# Reading a nanobody interface, variant by variant

Our target is an intracellular sulfur oxidation protein: MSTLLLITSAPTSIHAWHALGLAQALKSKNEDFRVFFYQDGVQVANDFQWVPDDQRNLTHEWQKLSIRLPVCVSAALARGITDAENASRHQLSHHNLANNFELVGLGELADAVQSASRLLQF

Our starting nanobody, numbered sequentially along the chain, is: EVQLVESGGGVVQPGGSLRLSCAASGFTSNPTIMYWYRQAAGIERELIASILEEGYTKYVDSVKGRFTISRDNSENTMYLQMNSLRAEDTGLYYCAAAGLGGLIDLRTGGGFYWGQGTLVTVSS

Computed backbone of the complex, before any changes:
């Protein structure tokens, strides 16, 4: 039985933090799950996002999980988030994709939805 | 309150076409994913097609090439164009969508918001 966590809320939303909490619990129980960052959820992959020193950084918390972190490429680019390859392709001056996040196409999301047993959207 | 309302079902001969609509209302934003399910008599509902807000689509093999799902986000409406209809396409057609935070069982459709269904009958 596979669970898909579809994360569409920005890092400023409590829903994005609920998604992390569930992923941590699923990983700790060795459950079969996948994540996908879509719409405003892609903002978590911005390496330039500043967080005060006395607060948790959601991007870093996802990085600690050591799982695939697929991010919708078109949603990311539209929101100013890119890797080196896409920055070069689109003649952008910089790249800011956080380590361990991966820009992928929507085909991967569509496939995940079709193959999953359960879905939660955050 | 969230509502999904299907329309466009009817009686058609084999080889014919129908276009179904699903009007969504009451969501705080457009549903991220919208789905078509169908249910033949005596069979569990089955997912047949899905569409992402950006328009990316997926189909089960039995309808690929014959059915086309689309959506109009400005009207919050999804469509299913059904061509080359066959007797085995007869059934109730439901649209479905999820809100935030609810657990969705994609195999059975538990946890979705559902429409009432629209009946498609393919007979000579």
């Amino acid at each position: 039985m596979s669970t898909l966590l579809l994360i569409t809320s920005a890092p400023t939303s409590i829903h994005a933090w609920h998604a992390l909490g569930l992923a941590q619990a699923l990983k700790s129980k060795n459950e079969d799950f996948r994540v996908f960052f879509y719409q405003d959820g892609v903002q978590v992959a911005n390496d330039f996002q500043w967080v005060p020193d006395d607060q948790r950084n959601l991007t870093h918390e996802w990085q600690k999980l050591s799982i695939r972190l697929p991010v919708c490429v078109s949603a990311a680019l539209a929101r100013g988030i890119t890797d080196a390859e896409n920055a070069s392709r689109h003649q952008l001056s910089h790249h800011n994709l956080a380590n361990n996040f991966e820009l992928v196409g929507l085909g991967e999301l569509a496939d995940a939805v079709q193959s999953a047993s359960r879905l939660l959207q955050f | 309150e969230v509502q999904l309302v299907e329309s466009g079902g009817g009686v058609v001969q084999p080889g014919g076409s129908l276009r179904l609509s699903c009007a969504a209302s009451g969501f705080t934003s457009n549903p991220t994913i919208m789905y078509w399910y169908r249910q033949a008599a005596g069979i569990e509902r089955e997912l047949i097609a899905s569409i992402l807000e950006e328009g990316y689509t997926k189909y089960v093999d039995s309808v690929k090439g014959r059915f086309t799902i689309s959506r109009d986000n400005s009207e919050n409406t999804m469509y299913l164009q059904m061509n080359s209809l066959r007797a085995e396409d007869t059934g109730l057609y439901y649209c479905a969508a999820a809100g935030l935070g609810g657990l969705i069982d994609l195999r059975t459709g538990g946890g979705f918001y559902w429409g009432q269904g629209t009946l498609v009958t393919v007979s000579s």

Every structure here is computed, and every effect on binding is predicted from those structures rather than measured.

## 1. Arg107 to His

We take the starting design as our reference. Following the mutation of Arg107 to His in CDR3, the complex is predicted to be far less stable. The arginine rests against the target's Ser117, whereas the histidine variant cannot be placed reliably. That modest contact hardly explains so large a loss.

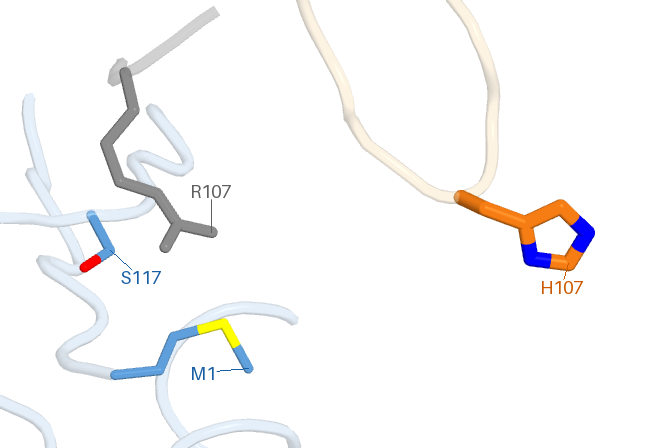
Arg107 to His, overlaid on the reference pose near target Met1 and Ser117, with the old side chain gray, the new orange and target residues blue. Only one of the repeated predictions is pictured each time, with dashes for its possible hydrogen bonds; some don't hold up in repeat predictions, and the text doesn't count them.

## 2. Tyr56 to Ile

We change Tyr56 to Ile in CDR2, and the predicted hold is neither tighter nor looser. Tyrosine lies against the target's helical Leu106 and Gly107; isoleucine keeps only the leucine contact. A hydrophobic side chain may be enough here, but with no gain, we keep tyrosine.

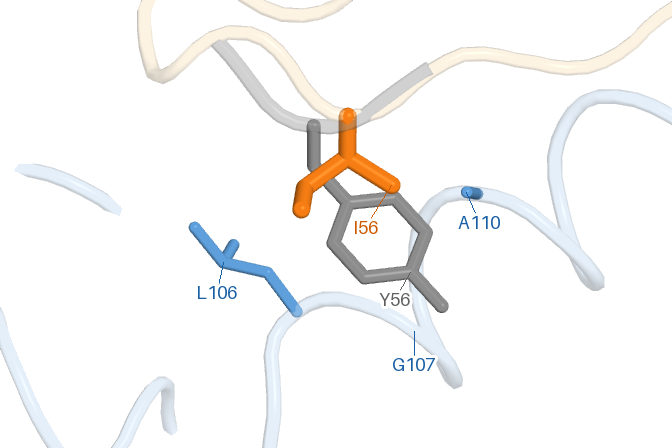
Tyr56 to Ile, beside target Leu106, Gly107 and Ala110.

## 3. Thr32 to Leu, Lys58 to Tyr, Tyr59 to Gln

Thr32 to Leu in CDR1, with Lys58 to Tyr and Tyr59 to Gln in CDR2, is computed to be unfavorable. Position 32 loses hydrogen bonds to the target's Gln39 and Gln121, position 58 its salt bridge to Asp111, and position 59 its backbone hydrogen bond to Gln114. The binder's Ile33 also loses its packing. Any of these could contribute.

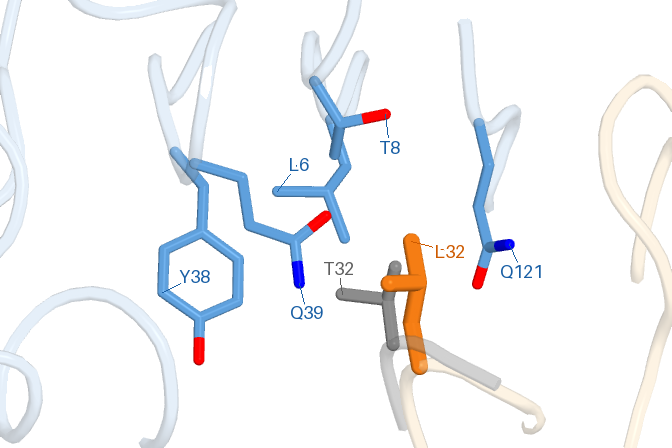
Thr32 to Leu, among target Thr8, Tyr38, Gln39 and Gln121.

## 4. Asp105 to Thr

The binder bearing Asp105 to Thr is predicted to engage the target far less tightly than the reference does. This CDR3 aspartate only grazes the target's Ser117, yet the variant has no dependable pose. The contacts do not explain this; perhaps aspartate helps shape the loop.

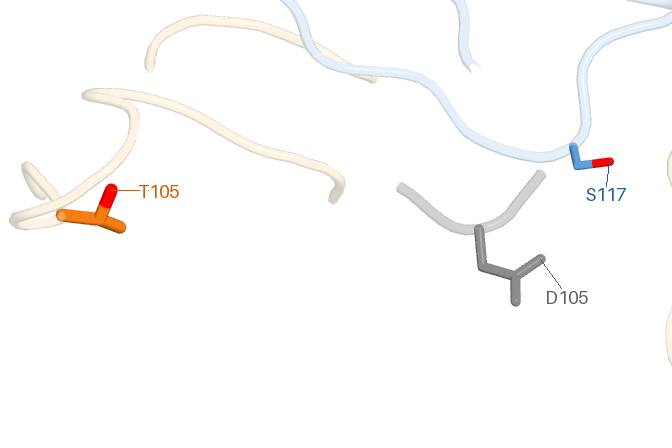
Asp105 to Thr, overlaid on the reference pose near target Ser117.

## 5. Glu54 to Asp, Leu100 to His, Ile104 to Thr

With Glu54 to Asp, Leu100 to His and Ile104 to Thr in place, the modelled binder falls far short of the reference, and its placement is uncertain. In CDR2, Glu54 lies against the target's Tyr38 and Leu106 and hydrogen-bonds to Ser74. In CDR3, Leu100 covers target Gln121 and Phe122, and Ile104 meets target Leu119. Shorter reach or lost hydrophobic packing could each be responsible.

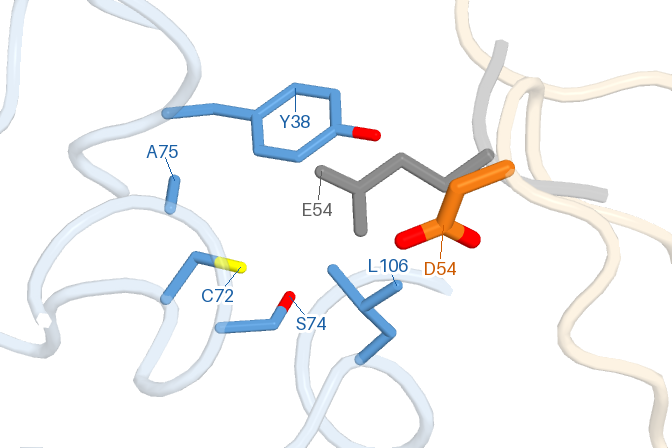
Glu54 to Asp, near target Tyr38, Ser74 and Leu106.

## 6. Arg107 to Tyr

Following Arg107 to Tyr, the computed complex is much less stable. Arginine's contact with target Ser117 gives way to an unresolved binding mode. Since histidine fares similarly, we might infer that this position prefers a flexible or positively charged side chain to a ring.

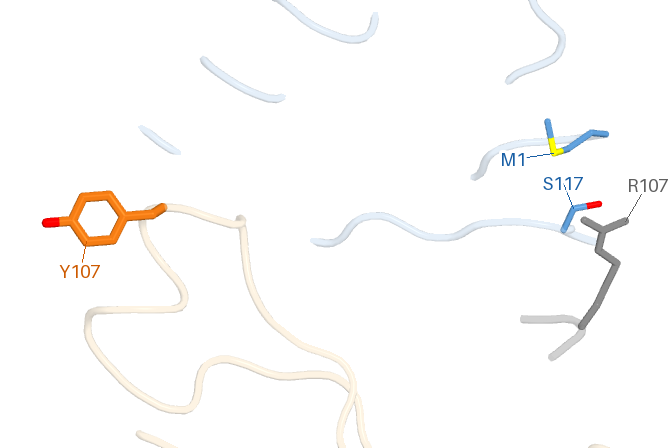
Arg107 to Tyr, overlaid on the reference pose near target Met1 and Ser117.

## 7. Ile33 to Trp

Change Ile33 to Trp in CDR1, and the expected hold becomes far looser. Isoleucine sits against the target's Leu6 and Val113, while tryptophan yields no trustworthy arrangement. Both are hydrophobic, so the likely trouble is fitting a broad ring into that space.

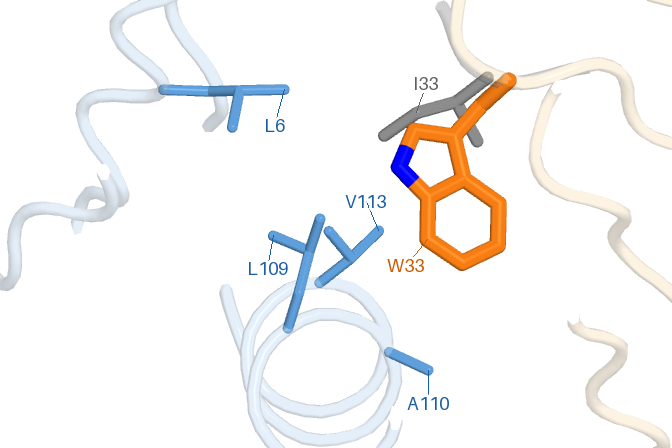
Ile33 to Trp, among target Leu6, Leu109, Ala110 and Val113.

## 8. Thr32 to Asp, Ile33 to Asn, Arg107 to Thr

Combining Thr32 to Asp, Ile33 to Asn and Arg107 to Thr is predicted to be strongly unfavorable, and leaves no reliable structure to inspect. In the reference pose, these would put a charge near target Tyr38, an amide against hydrophobic Leu6 and Val113, and a shorter side chain beside Ser117. We cannot separate their effects.

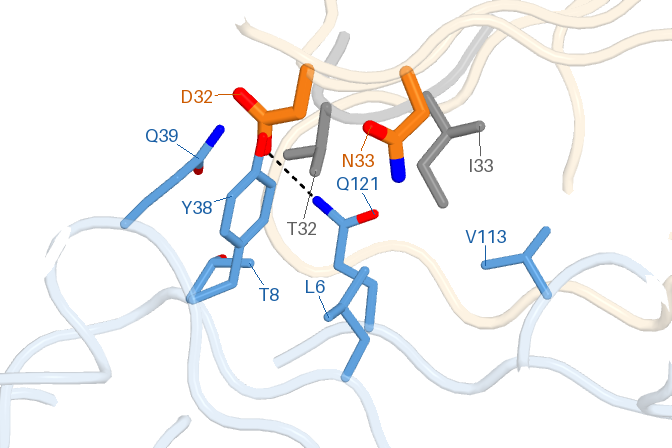
Thr32 to Asp and Ile33 to Asn, near target Leu6, Tyr38, Gln39, Val113 and Gln121.

## 9. Lys58 to Leu, Gly101 to His, Leu103 to Glu

The binder bearing Lys58 to Leu, Gly101 to His and Leu103 to Glu is expected to engage far less tightly than the reference. Its pose is unclear, so we reason from the old contacts. Leucine cannot form the salt bridge to target Asp111, histidine may crowd the backbone pairing with target Gln121, and glutamate may pack poorly on target Leu120, despite the nearby Arg118.

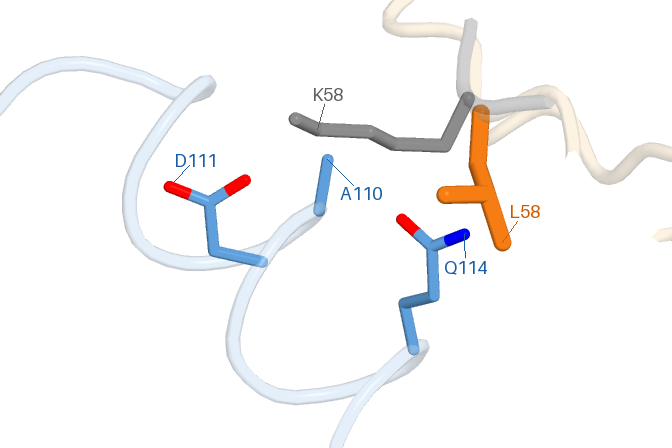
Lys58 to Leu, overlaid on the reference pose near target Ala110, Asp111 and Gln114.

## 10. Leu106 to Ala

With its own Leu106 mutated to Ala, the binder is predicted to underperform the reference by a wide margin. This CDR3 leucine nestles against the target's Ala116, Ser117 and Leu119, and pairs its backbone with that serine's. Alanine could make the same hydrogen bond, yet no convincing pose emerges, suggesting that the side chain's bulk matters.

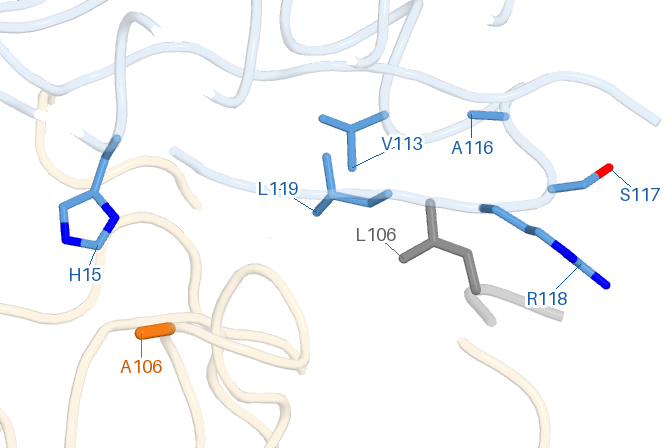
Binder Leu106 to Ala, overlaid on the reference pose near target Val113, Ala116, Ser117 and Leu119.

## 11. Ala98 to Asn

Following Ala98 to Asn in CDR3, the complex is predicted to be far more stable. Alanine makes no lasting contact, whereas asparagine hydrogen-bonds to Gln121 on a target strand. Its amide seems to supply the reach and polarity needed to meet that glutamine. This variant becomes the reference.

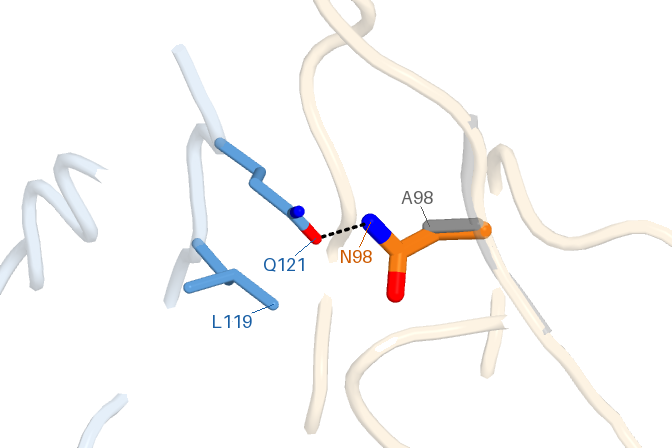
Ala98 to Asn, beside target Leu119 and Gln121.

## 12. Asn98 to Val, Gly99 to Thr, Leu103 to Phe

Now we change Asn98 to Val, Gly99 to Thr and Leu103 to Phe, and the computed hold is much looser. Valine touches target Gln121 without the hydrogen bond, position 99 still only brushes it, and phenylalanine keeps target Leu120 but loses Arg118. Elsewhere, hydrogen bonds to target Gln39 and Ser74 disappear as others form. Losing the amide is a plausible cause, though it is not isolated here.

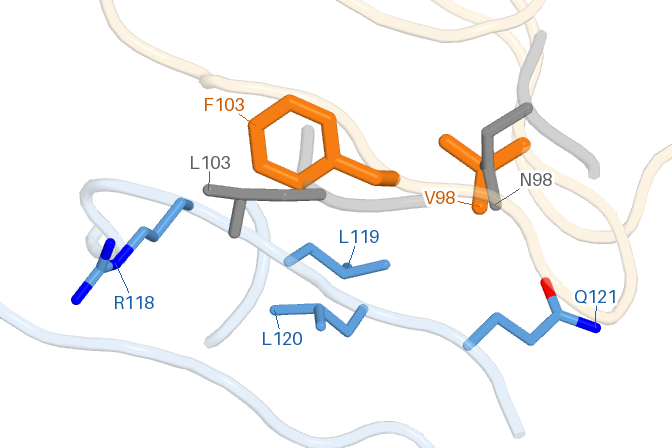
Leu103 to Phe and Asn98 to Val, along target Arg118, Leu119, Leu120 and Gln121.

## 13. Gly102 to Val

Gly102 to Val in CDR3 is predicted to be favorable, and we carry it into the reference. Both residues merely skim the target's Leu119 and Leu120, so the contacts offer no explanation. Valine favors extended backbones and may steady the loop alongside the target's strand.

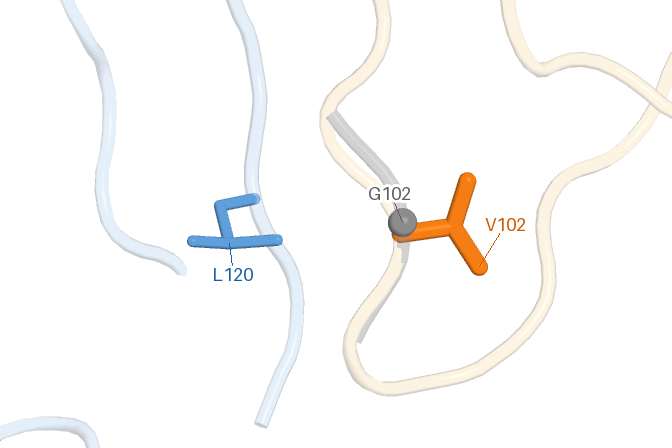
Gly102 to Val, beside target Leu120.

## 14. Ile104 to Val

The binder bearing Ile104 to Val is modelled to engage about as tightly as the reference. Both the packing and the backbone hydrogen bond with target Leu119 survive, so isoleucine's extra carbon seems dispensable. The reference stays unchanged.

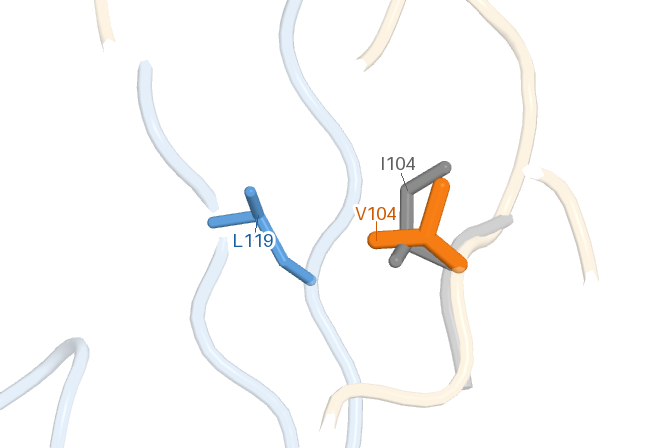
Ile104 to Val, against target Leu119.

## 15. Thr57 to Ala

With Thr57 to Ala in place, the binder appears to match the reference in predicted binding. Neither residue at this CDR2 position makes a persistent contact with the target, which probably explains the tolerance. We keep threonine.

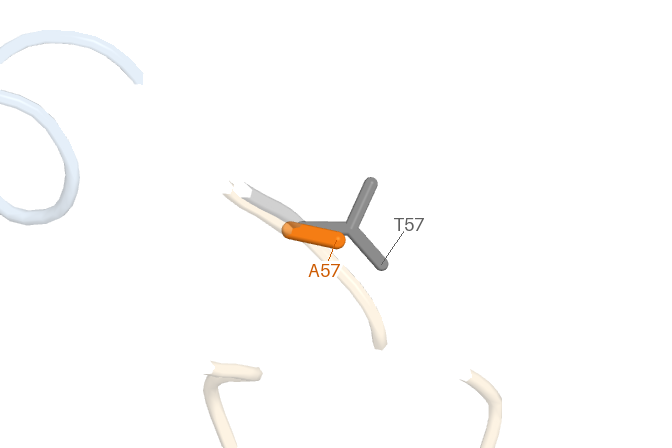
Thr57 to Ala, with no target residue close enough to be drawn.

## 16. Thr32 to Leu

Following Thr32 to Leu alone, the modelled complex is less stable. Leucine touches the target's Thr8, Tyr38 and Gln121 but gives up threonine's hydrogen bonds to Gln39 and Gln121. The binder's Ile33 also leaves target Leu6, and its Glu54 switches hydrogen-bond partner from target Ser74 to Tyr38. Hydrophobic bulk seems a poor substitute for the small hydroxyl.

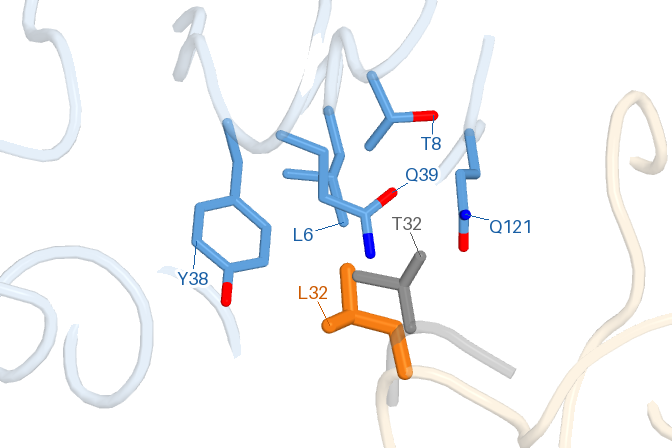
Thr32 to Leu, among target Leu6, Thr8, Tyr38, Gln39 and Gln121.

## 17. Thr32 to Pro

Change Thr32 to Pro, and the predicted hold is looser. Proline packs broadly, against the target's Leu6, Thr8, Tyr38, Gln39 and Gln121, and new hydrogen bonds form nearby. But threonine's hydrogen bonds vanish, as do others, including that from the binder's Asn98 to target Gln121. Touching more surface apparently does not repay those losses.

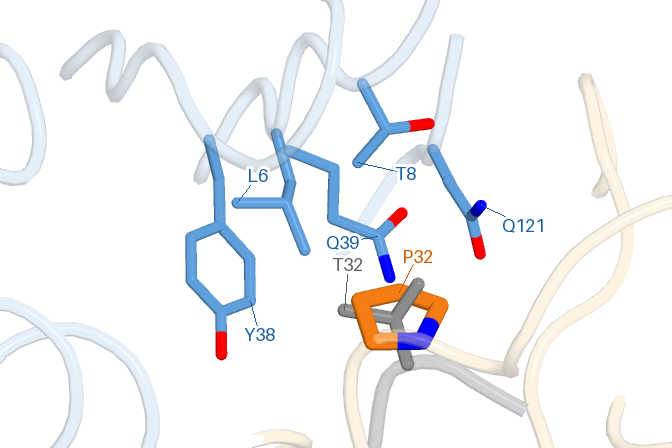
Thr32 to Pro, among target Leu6, Thr8, Tyr38, Gln39 and Gln121.

## 18. Ser50 to Phe, Glu53 to Ile, Ile104 to Val

Together, Ser50 to Phe, Glu53 to Ile and Ile104 to Val are computed to be favorable, and all three are kept. In CDR2, where serine had no regular partner, phenylalanine reaches the target's helical Ala110, Val113 and Gln114, although the binder's Tyr35 loses touch with that valine. Position 53 trades a hydrogen bond to target Gln39 for packing against Tyr38. Val104 preserves the contacts with target Leu119 and was neutral alone, so the gain probably comes from one or both CDR2 mutations.

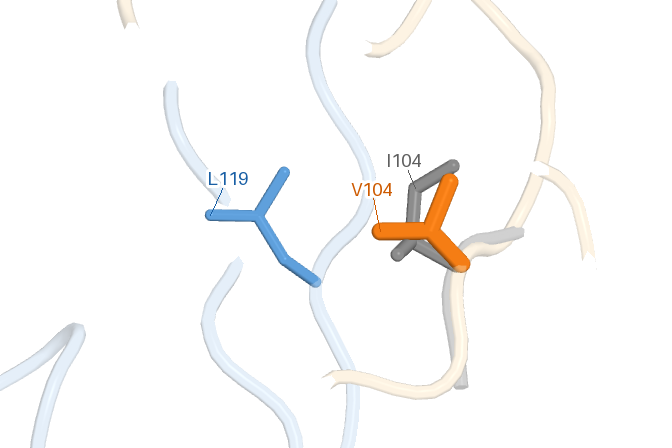
Ile104 to Val, beside target Leu119.

## What this target wants from a binder

Our best design carries Ser50 to Phe, Glu53 to Ile, Ala98 to Asn, Gly102 to Val and Ile104 to Val. It has a confidently modelled interface and is predicted to bind far better than the start.

Its sequence is: EVQLVESGGGVVQPGGSLRLSCAASGFTSNPTIMYWYRQAAGIERELIAFILIEGYTKYVDSVKGRFTISRDNSENTMYLQMNSLRAEDTGLYYCAANGLGVLVDLRTGGGFYWGQGTLVTVSS

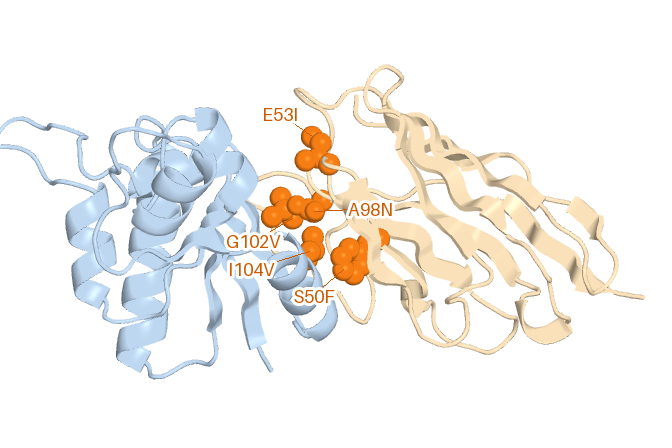
The whole final complex, with the target pale blue, the binder pale orange and side chains that differ from the start as orange spheres.

The predictions favor a CDR3 that pairs backbone to backbone with the target, through binder positions 101, 104 and 106 and target Gln121, Leu119 and Ser117. Hydrophobic side chains accompany that pairing: a full leucine at binder position 106, valine at 102, and isoleucine or valine at 104. The binder's Leu100 and Leu103 also pack here, though neither is tested alone.

Around the target's Gln39 and Gln121, the predictions favor compact hydrogen-bonding partners, namely the binder's Thr32 and Asn98. Toward the target's helices, they favor hydrophobic cover from CDR2, with tyrosine or isoleucine at 56 and, judged together, Phe50 and Ile53, the latter meeting target Tyr38. The best design also retains the hydrogen bond from Glu54 to target Ser74 and the salt bridge from Lys58 to target Asp111.

What the predictions tell us to avoid in the binder is leucine or proline at 32, tryptophan at 33 and alanine at 106. They also warn against threonine at 105 and histidine or tyrosine at 107, where the original aspartate and arginine seem to matter far more than their sparse contacts suggest.